User: The target is a helix-turn-helix domain-containing protein from Pseudomonadota.

Target sequence: MNKATSAEVFPPGEFLREELEARHWTQTELAGIIGCPVRIINKIILGKKSITQKIAIQLGESLGTGPEVWMNLESQFQFSKHAVLASDHR

Starting nanobody: EVKLVESGGGLVQPGGSLRLSCAASGSISRFYIMGWYRQTPGKQRDLVADITGSGRTRYGDSVKGRFTISRDNTKNTVYLQMNSLKPEDTAVYYCYGFDLYSGNYWGQGTQVTVSS

Expert: Every structure and binding outcome here is computed rather than measured.

User: Numbering each chain sequentially, is changing the binder's isoleucine 33 to phenylalanine worth pursuing?

Expert: No, it is predicted to bind worse. Ile33, in CDR1, rests against the target's Phe10 and Phe15. With phenylalanine the binder cannot be placed reliably, perhaps because another ring crowds that spot.

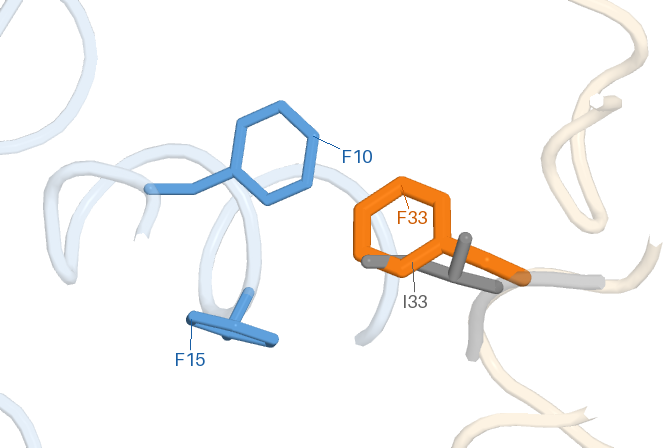
Isoleucine 33 to phenylalanine near target Phe10 and Phe15, with the old side chain gray, the new orange and target residues blue. Here and below, any dashes link polar atoms that lie close in one sampled model; the discussion ignores those that don't recur across predictions.

User: Would arginine 30 to proline with phenylalanine 98 to glutamate hurt the binder's grip?

Expert: Yes, predicted binding weakens. Arg30 in CDR1 grazes target Glu18 and Glu19, while Phe98 in CDR3 lies against target Phe15 and Leu73. No dependable arrangement emerges. A charge on that oily patch could be responsible, but so could the proline.

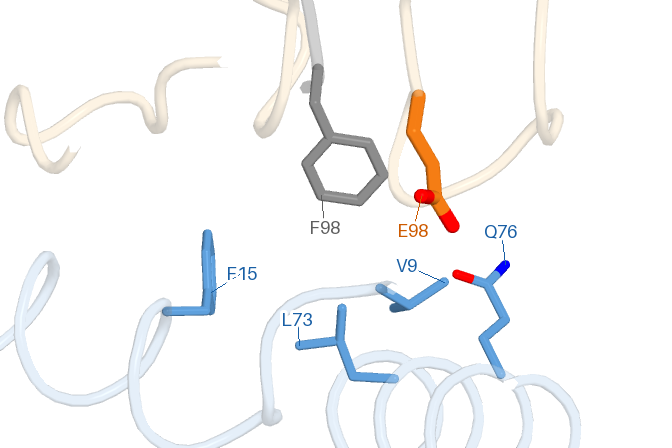
Phenylalanine 98 to glutamate, near target Phe15 and Leu73.

User: Does aspartate 50 to tryptophan strengthen or weaken the complex?

Expert: It weakens the modelled complex. Asp50, in CDR2, contacts target Phe10. Tryptophan leaves the docking uncertain, possibly because its double ring is too large.

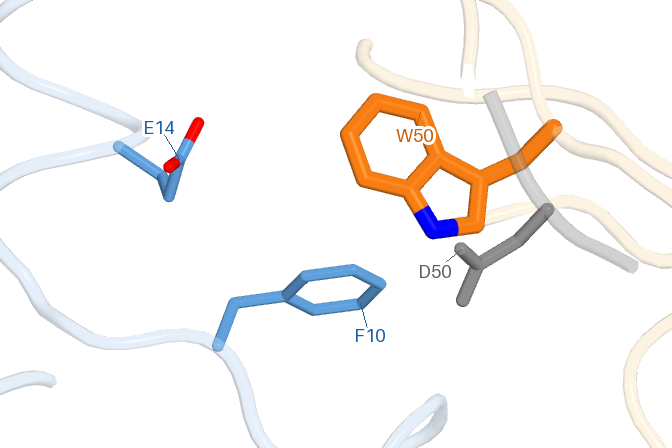
Aspartate 50 to tryptophan, near target Phe10 and Glu14.

User: Is phenylalanine 98 to valine worth pursuing?

Expert: Not for binding, which is predicted to stay about the same. Valine keeps target Phe15 but no longer reaches Leu73, and binder Ile33 loses its Phe15 contact. A smaller hydrophobic residue seems tolerable, but is not carried forward.

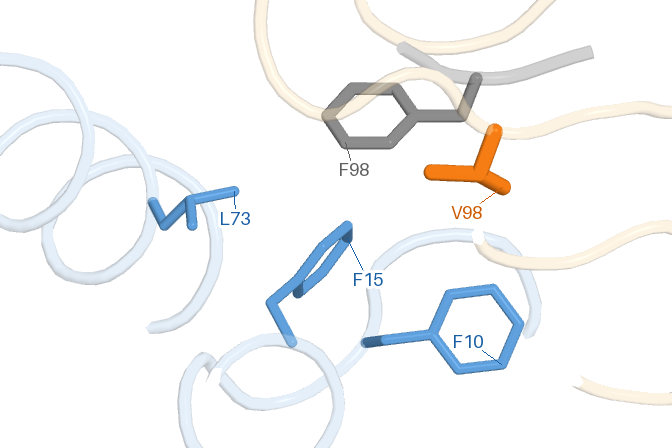
Phenylalanine 98 to valine, near target Phe10, Phe15 and Leu73.

User: Would aspartate 50 to tyrosine hurt the grip?

Expert: No, binding is expected to hold steady. Tyrosine meets target Phe10 as aspartate does, though binder Arg58 loses contact with that ring. The starting sequence remains the best design so far.

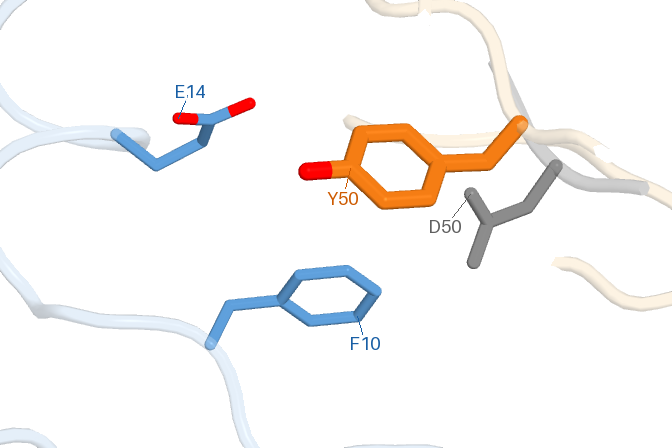
Aspartate 50 to tyrosine, near target Phe10 and Glu14.

User: Does arginine 56 to tryptophan strengthen or weaken the complex?

Expert: It is predicted to weaken it. Arg56, in CDR2, forms salt bridges with target Glu14, Glu18 and Glu21, despite lying against the target's like-charged Arg17. Tryptophan cannot supply those bridges, which may be why no convincing fit appears.

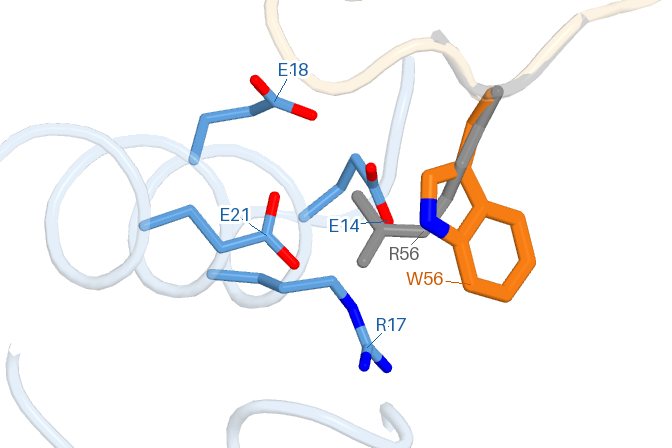
Arginine 56 to tryptophan, laid onto the earlier pose near target Glu14, Arg17, Glu18 and Glu21.

User: Is tyrosine 32 to serine worth pursuing?

Expert: Yes, it is predicted to bind far better. Tyr32, in CDR1, contacts target Phe15 and Glu18 and hydrogen-bonds to Glu19. Serine keeps only Phe15, and the binder shifts. Its Thr52 and Ser54 gain hydrogen bonds to target Glu14, while its Arg56, Phe98 and Leu100 give up some packing. The smaller side chain may let it settle more favorably. This becomes the best design so far.

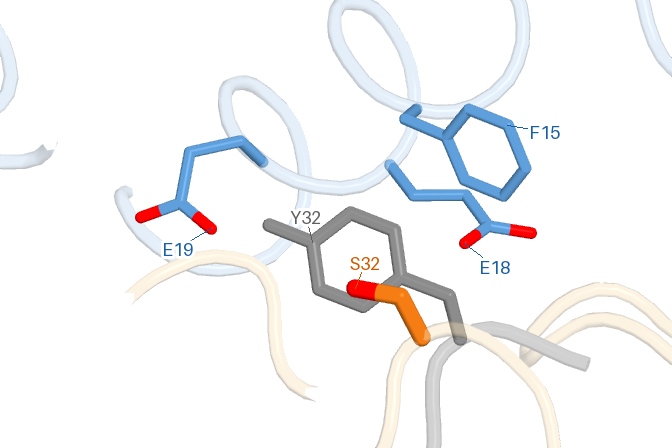
Tyrosine 32 to serine, near target Phe15, Glu18 and Glu19.

User: Would adding threonine 57 to methionine and tyrosine 59 to lysine hurt the grip?

Expert: No, predicted binding improves. Both sit in CDR2. Thr57 brushes target Phe10, Met57 brushes Glu8 too, and neither residue at 59 holds a steady contact. Binder Tyr101 loses a hydrogen bond to the backbone of target Leu63. The contacts don't explain the gain, and neither substitution can be credited alone. Both join Ser32 in the best design so far.

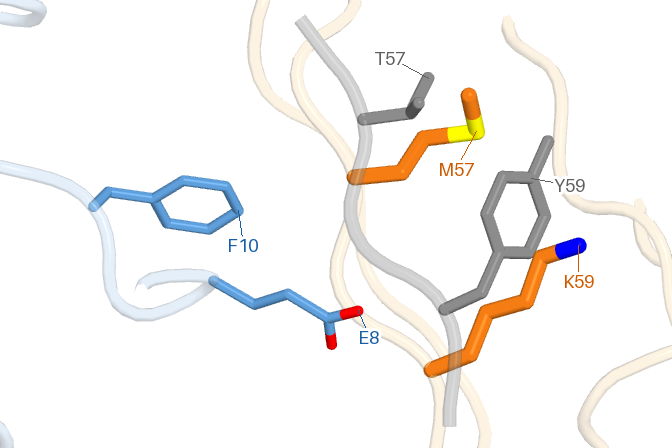
Threonine 57 to methionine and tyrosine 59 to lysine, with target Glu8 and Phe10.

User: Does aspartate 50 to tyrosine with methionine 57 to phenylalanine strengthen or weaken the complex?

Expert: It greatly weakens the modelled complex. Tyr50 still meets target Phe10, but Phe57 makes no lasting contact. The binder moves, its Thr52 leaves Phe10, and its Arg30 loses salt bridges to target Glu18 and Glu19. Tyr50 is neutral in the starting design, but that pose differs, so Phe57 is not necessarily to blame.

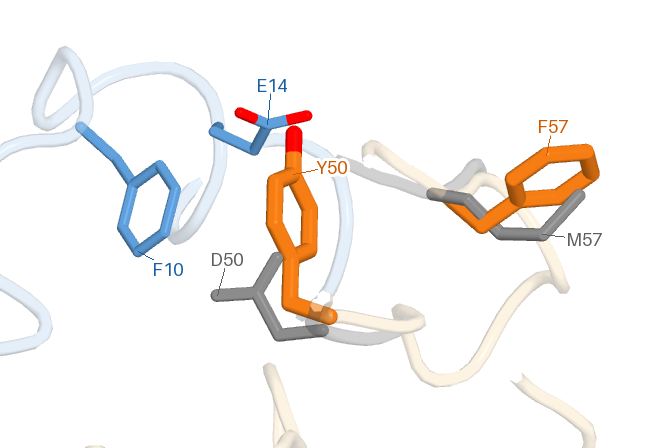
Aspartate 50 to tyrosine and methionine 57 to phenylalanine, with target Phe10 and Glu14 and the old binder laid onto the new pose.

User: Is arginine 56 to isoleucine with phenylalanine 98 to methionine worth pursuing?

Expert: No, computed binding is worse. Ile56 retains packing against target Phe10 and Glu14 and trades Pro11 for Thr5, but cannot form the Glu14 salt bridge. Met98 keeps target Val69 and loses Leu73. Binder Thr52 also loses its hydrogen bond to Glu14. Either substitution could matter.

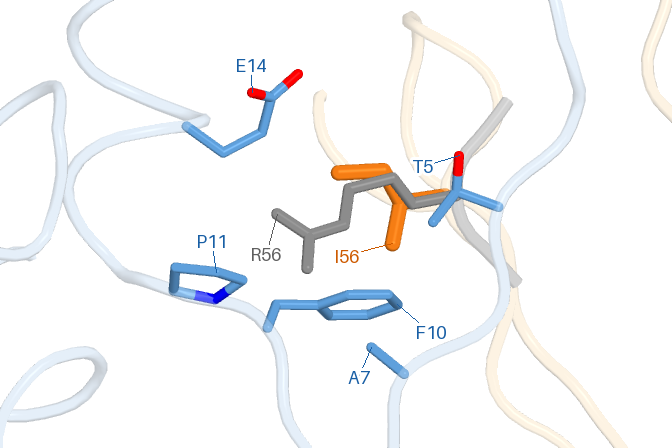
Arginine 56 to isoleucine, near target Thr5, Phe10, Pro11 and Glu14.

User: Would arginine 56 to glycine with arginine 58 to lysine hurt the grip?

Expert: Yes, it is expected to loosen. Lys58, in CDR2, preserves contact with target Glu8 and Phe10, but Gly56 hardly reaches the target. The pose shifts, and target Glu14 loses both the salt bridge and its hydrogen bond from binder Ser54. That suggests position 56, without isolating it.

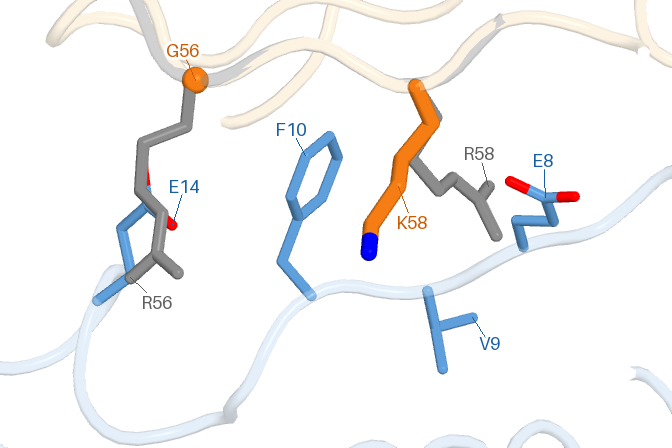
Arginine 56 to glycine and arginine 58 to lysine, near target Glu8, Phe10 and Glu14, with the old binder laid onto the new pose.

User: Does leucine 100 to arginine strengthen or weaken the complex?

Expert: It sharply weakens predicted binding. Leu100, in CDR3, nestles against target Glu19, Thr65, Val69 and Trp70. Arginine yields no trustworthy placement, plausibly because a long, charged side chain suits this partly hydrophobic site poorly.

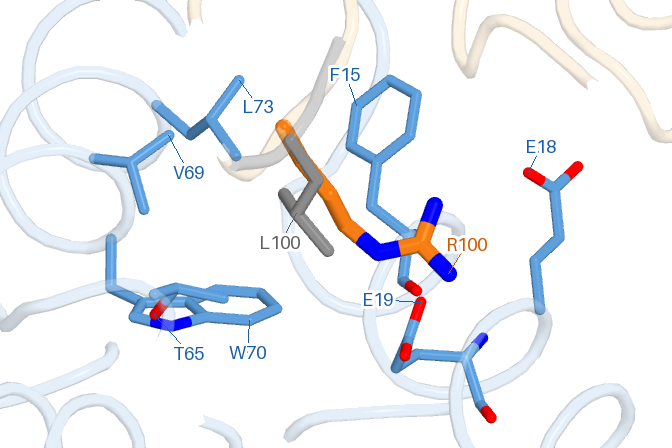
Leucine 100 to arginine, laid onto the earlier pose near target Glu19, Thr65, Val69 and Trp70.

User: Is glycine 53 to asparagine with leucine 100 to lysine worth pursuing?

Expert: No, it is predicted to bind worse. Gly53, in CDR2, hydrogen-bonds through its backbone to target Glu18, and Asn53 also bonds to that residue. Lys100 forms salt bridges with target Glu18 and Glu19, but the binder shifts and its Arg30 loses bridges to the same pair. The new charge may merely replace an existing partner.

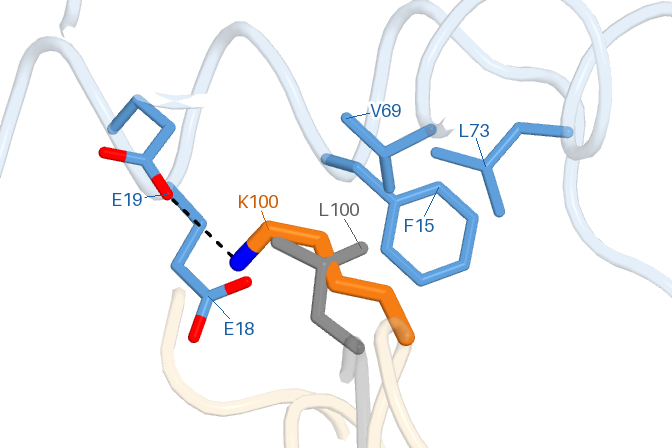
Leucine 100 to lysine, near target Phe15, Glu18 and Glu19, with the old binder laid onto the new pose.

User: Would glycine 53 to histidine with leucine 100 to threonine hurt the grip?

Expert: Yes, predicted binding falls steeply, and the binder's position becomes unclear. Histidine may crowd the backbone bond to target Glu18, and threonine may cover target Val69 and Trp70 less well than leucine. Their effects cannot be separated.

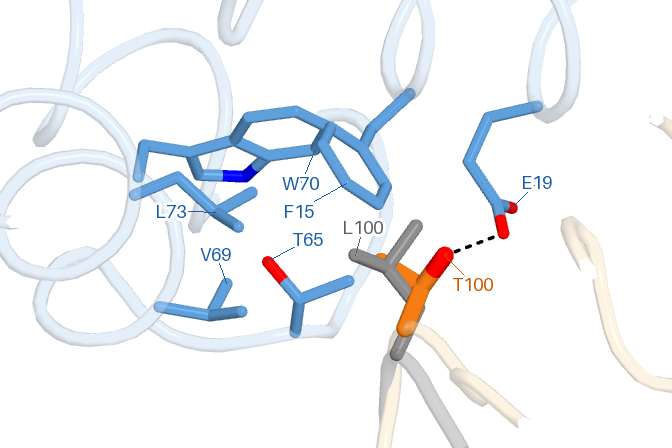
Leucine 100 to threonine, near target Glu19, Thr65, Val69 and Trp70.

User: Does serine 54 to tyrosine with phenylalanine 98 to proline strengthen or weaken the complex?

Expert: It is predicted to weaken it greatly, leaving no reliable pose. Ser54, in CDR2, hydrogen-bonds to target Glu14 and Glu18, where tyrosine may not fit. Proline could forfeit Phe98's contacts with target Val69 and Leu73 or distort CDR3.

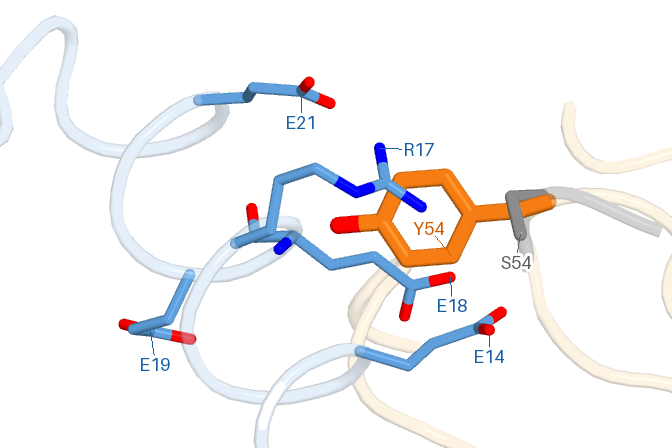
Serine 54 to tyrosine, laid onto the earlier pose near target Glu14, Arg17 and Glu18.

User: Is threonine 52 to serine with tyrosine 101 to lysine worth pursuing?

Expert: No, computed binding is far worse. Thr52, in CDR2, touches target Phe10 and Phe15 and bonds to Glu14, whereas serine turns to Glu18. In CDR3, Lys101 keeps target Gly64 and Thr65 but lacks tyrosine's hydrogen bonds to Glu19 and Arg23. The binder also shifts and loses its Arg30 salt bridges, so several losses probably contribute.

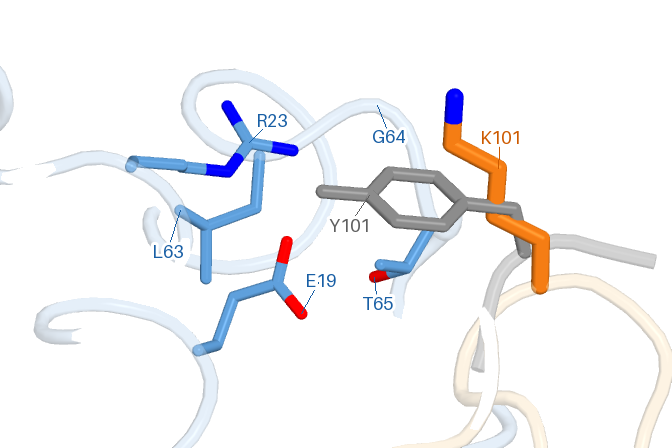
Tyrosine 101 to lysine, near target Glu19, Arg23, Gly64 and Thr65.

User: Would threonine 52 to asparagine with leucine 100 to tryptophan hurt the grip?

Expert: Yes, binding is expected to be much weaker, and no clear docking emerges. Asparagine lacks threonine's methyl group, which may matter beside target Phe10 and Phe15, and tryptophan may overfill leucine's place by target Val69 and Trp70.

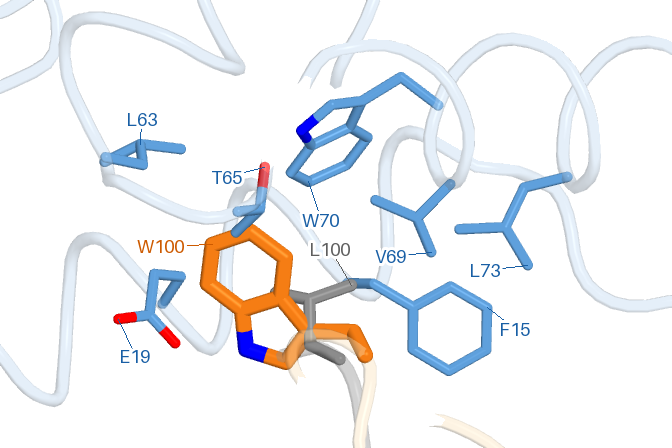
Leucine 100 to tryptophan, laid onto the earlier pose near target Thr65, Val69 and Trp70.

User: Which design is best overall?

Expert: The one combining tyrosine 32 to serine, threonine 57 to methionine and tyrosine 59 to lysine. It is predicted to bind far better than the start, with moderate confidence in its interface.

Final sequence: EVKLVESGGGLVQPGGSLRLSCAASGSISRFSIMGWYRQTPGKQRDLVADITGSGRMRKGDSVKGRFTISRDNTKNTVYLQMNSLKPEDTAVYYCYGFDLYSGNYWGQGTQVTVSS

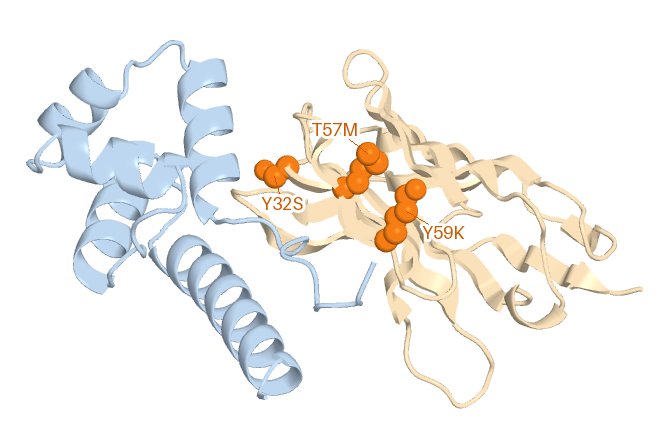
The final complex, with the target pale blue, the binder pale orange and the substituted side chains as orange spheres.

User: What does this target want from a binder?

Expert: The predictions favor polar partners for its glutamates and well-fitted packing on its hydrophobic residues. Binder Arg30 pairs with target Glu18 and Glu19, and binder Arg56 with Glu14. The compact CDR2 residues Thr52, Gly53 and Ser54 supply hydrogen bonds to that acidic helix, while binder Tyr101 bonds to target Glu19 and Arg23.

Around target Phe10 and Phe15, they favor a small serine at binder position 32, the clearest single gain, and isoleucine at 33, supported by Asp50 and Arg58. Binder Phe98 and Leu100 provide hydrophobic cover for target Val69, Trp70 and Leu73. Binder Met57 and Lys59 are favored together for unclear reasons.

The predictions disfavor phenylalanine at 33, tryptophan at 50, and replacing Arg56 or Leu100. Enlarging residues 52 to 54 also looks unfavorable, though that evidence comes only from paired substitutions.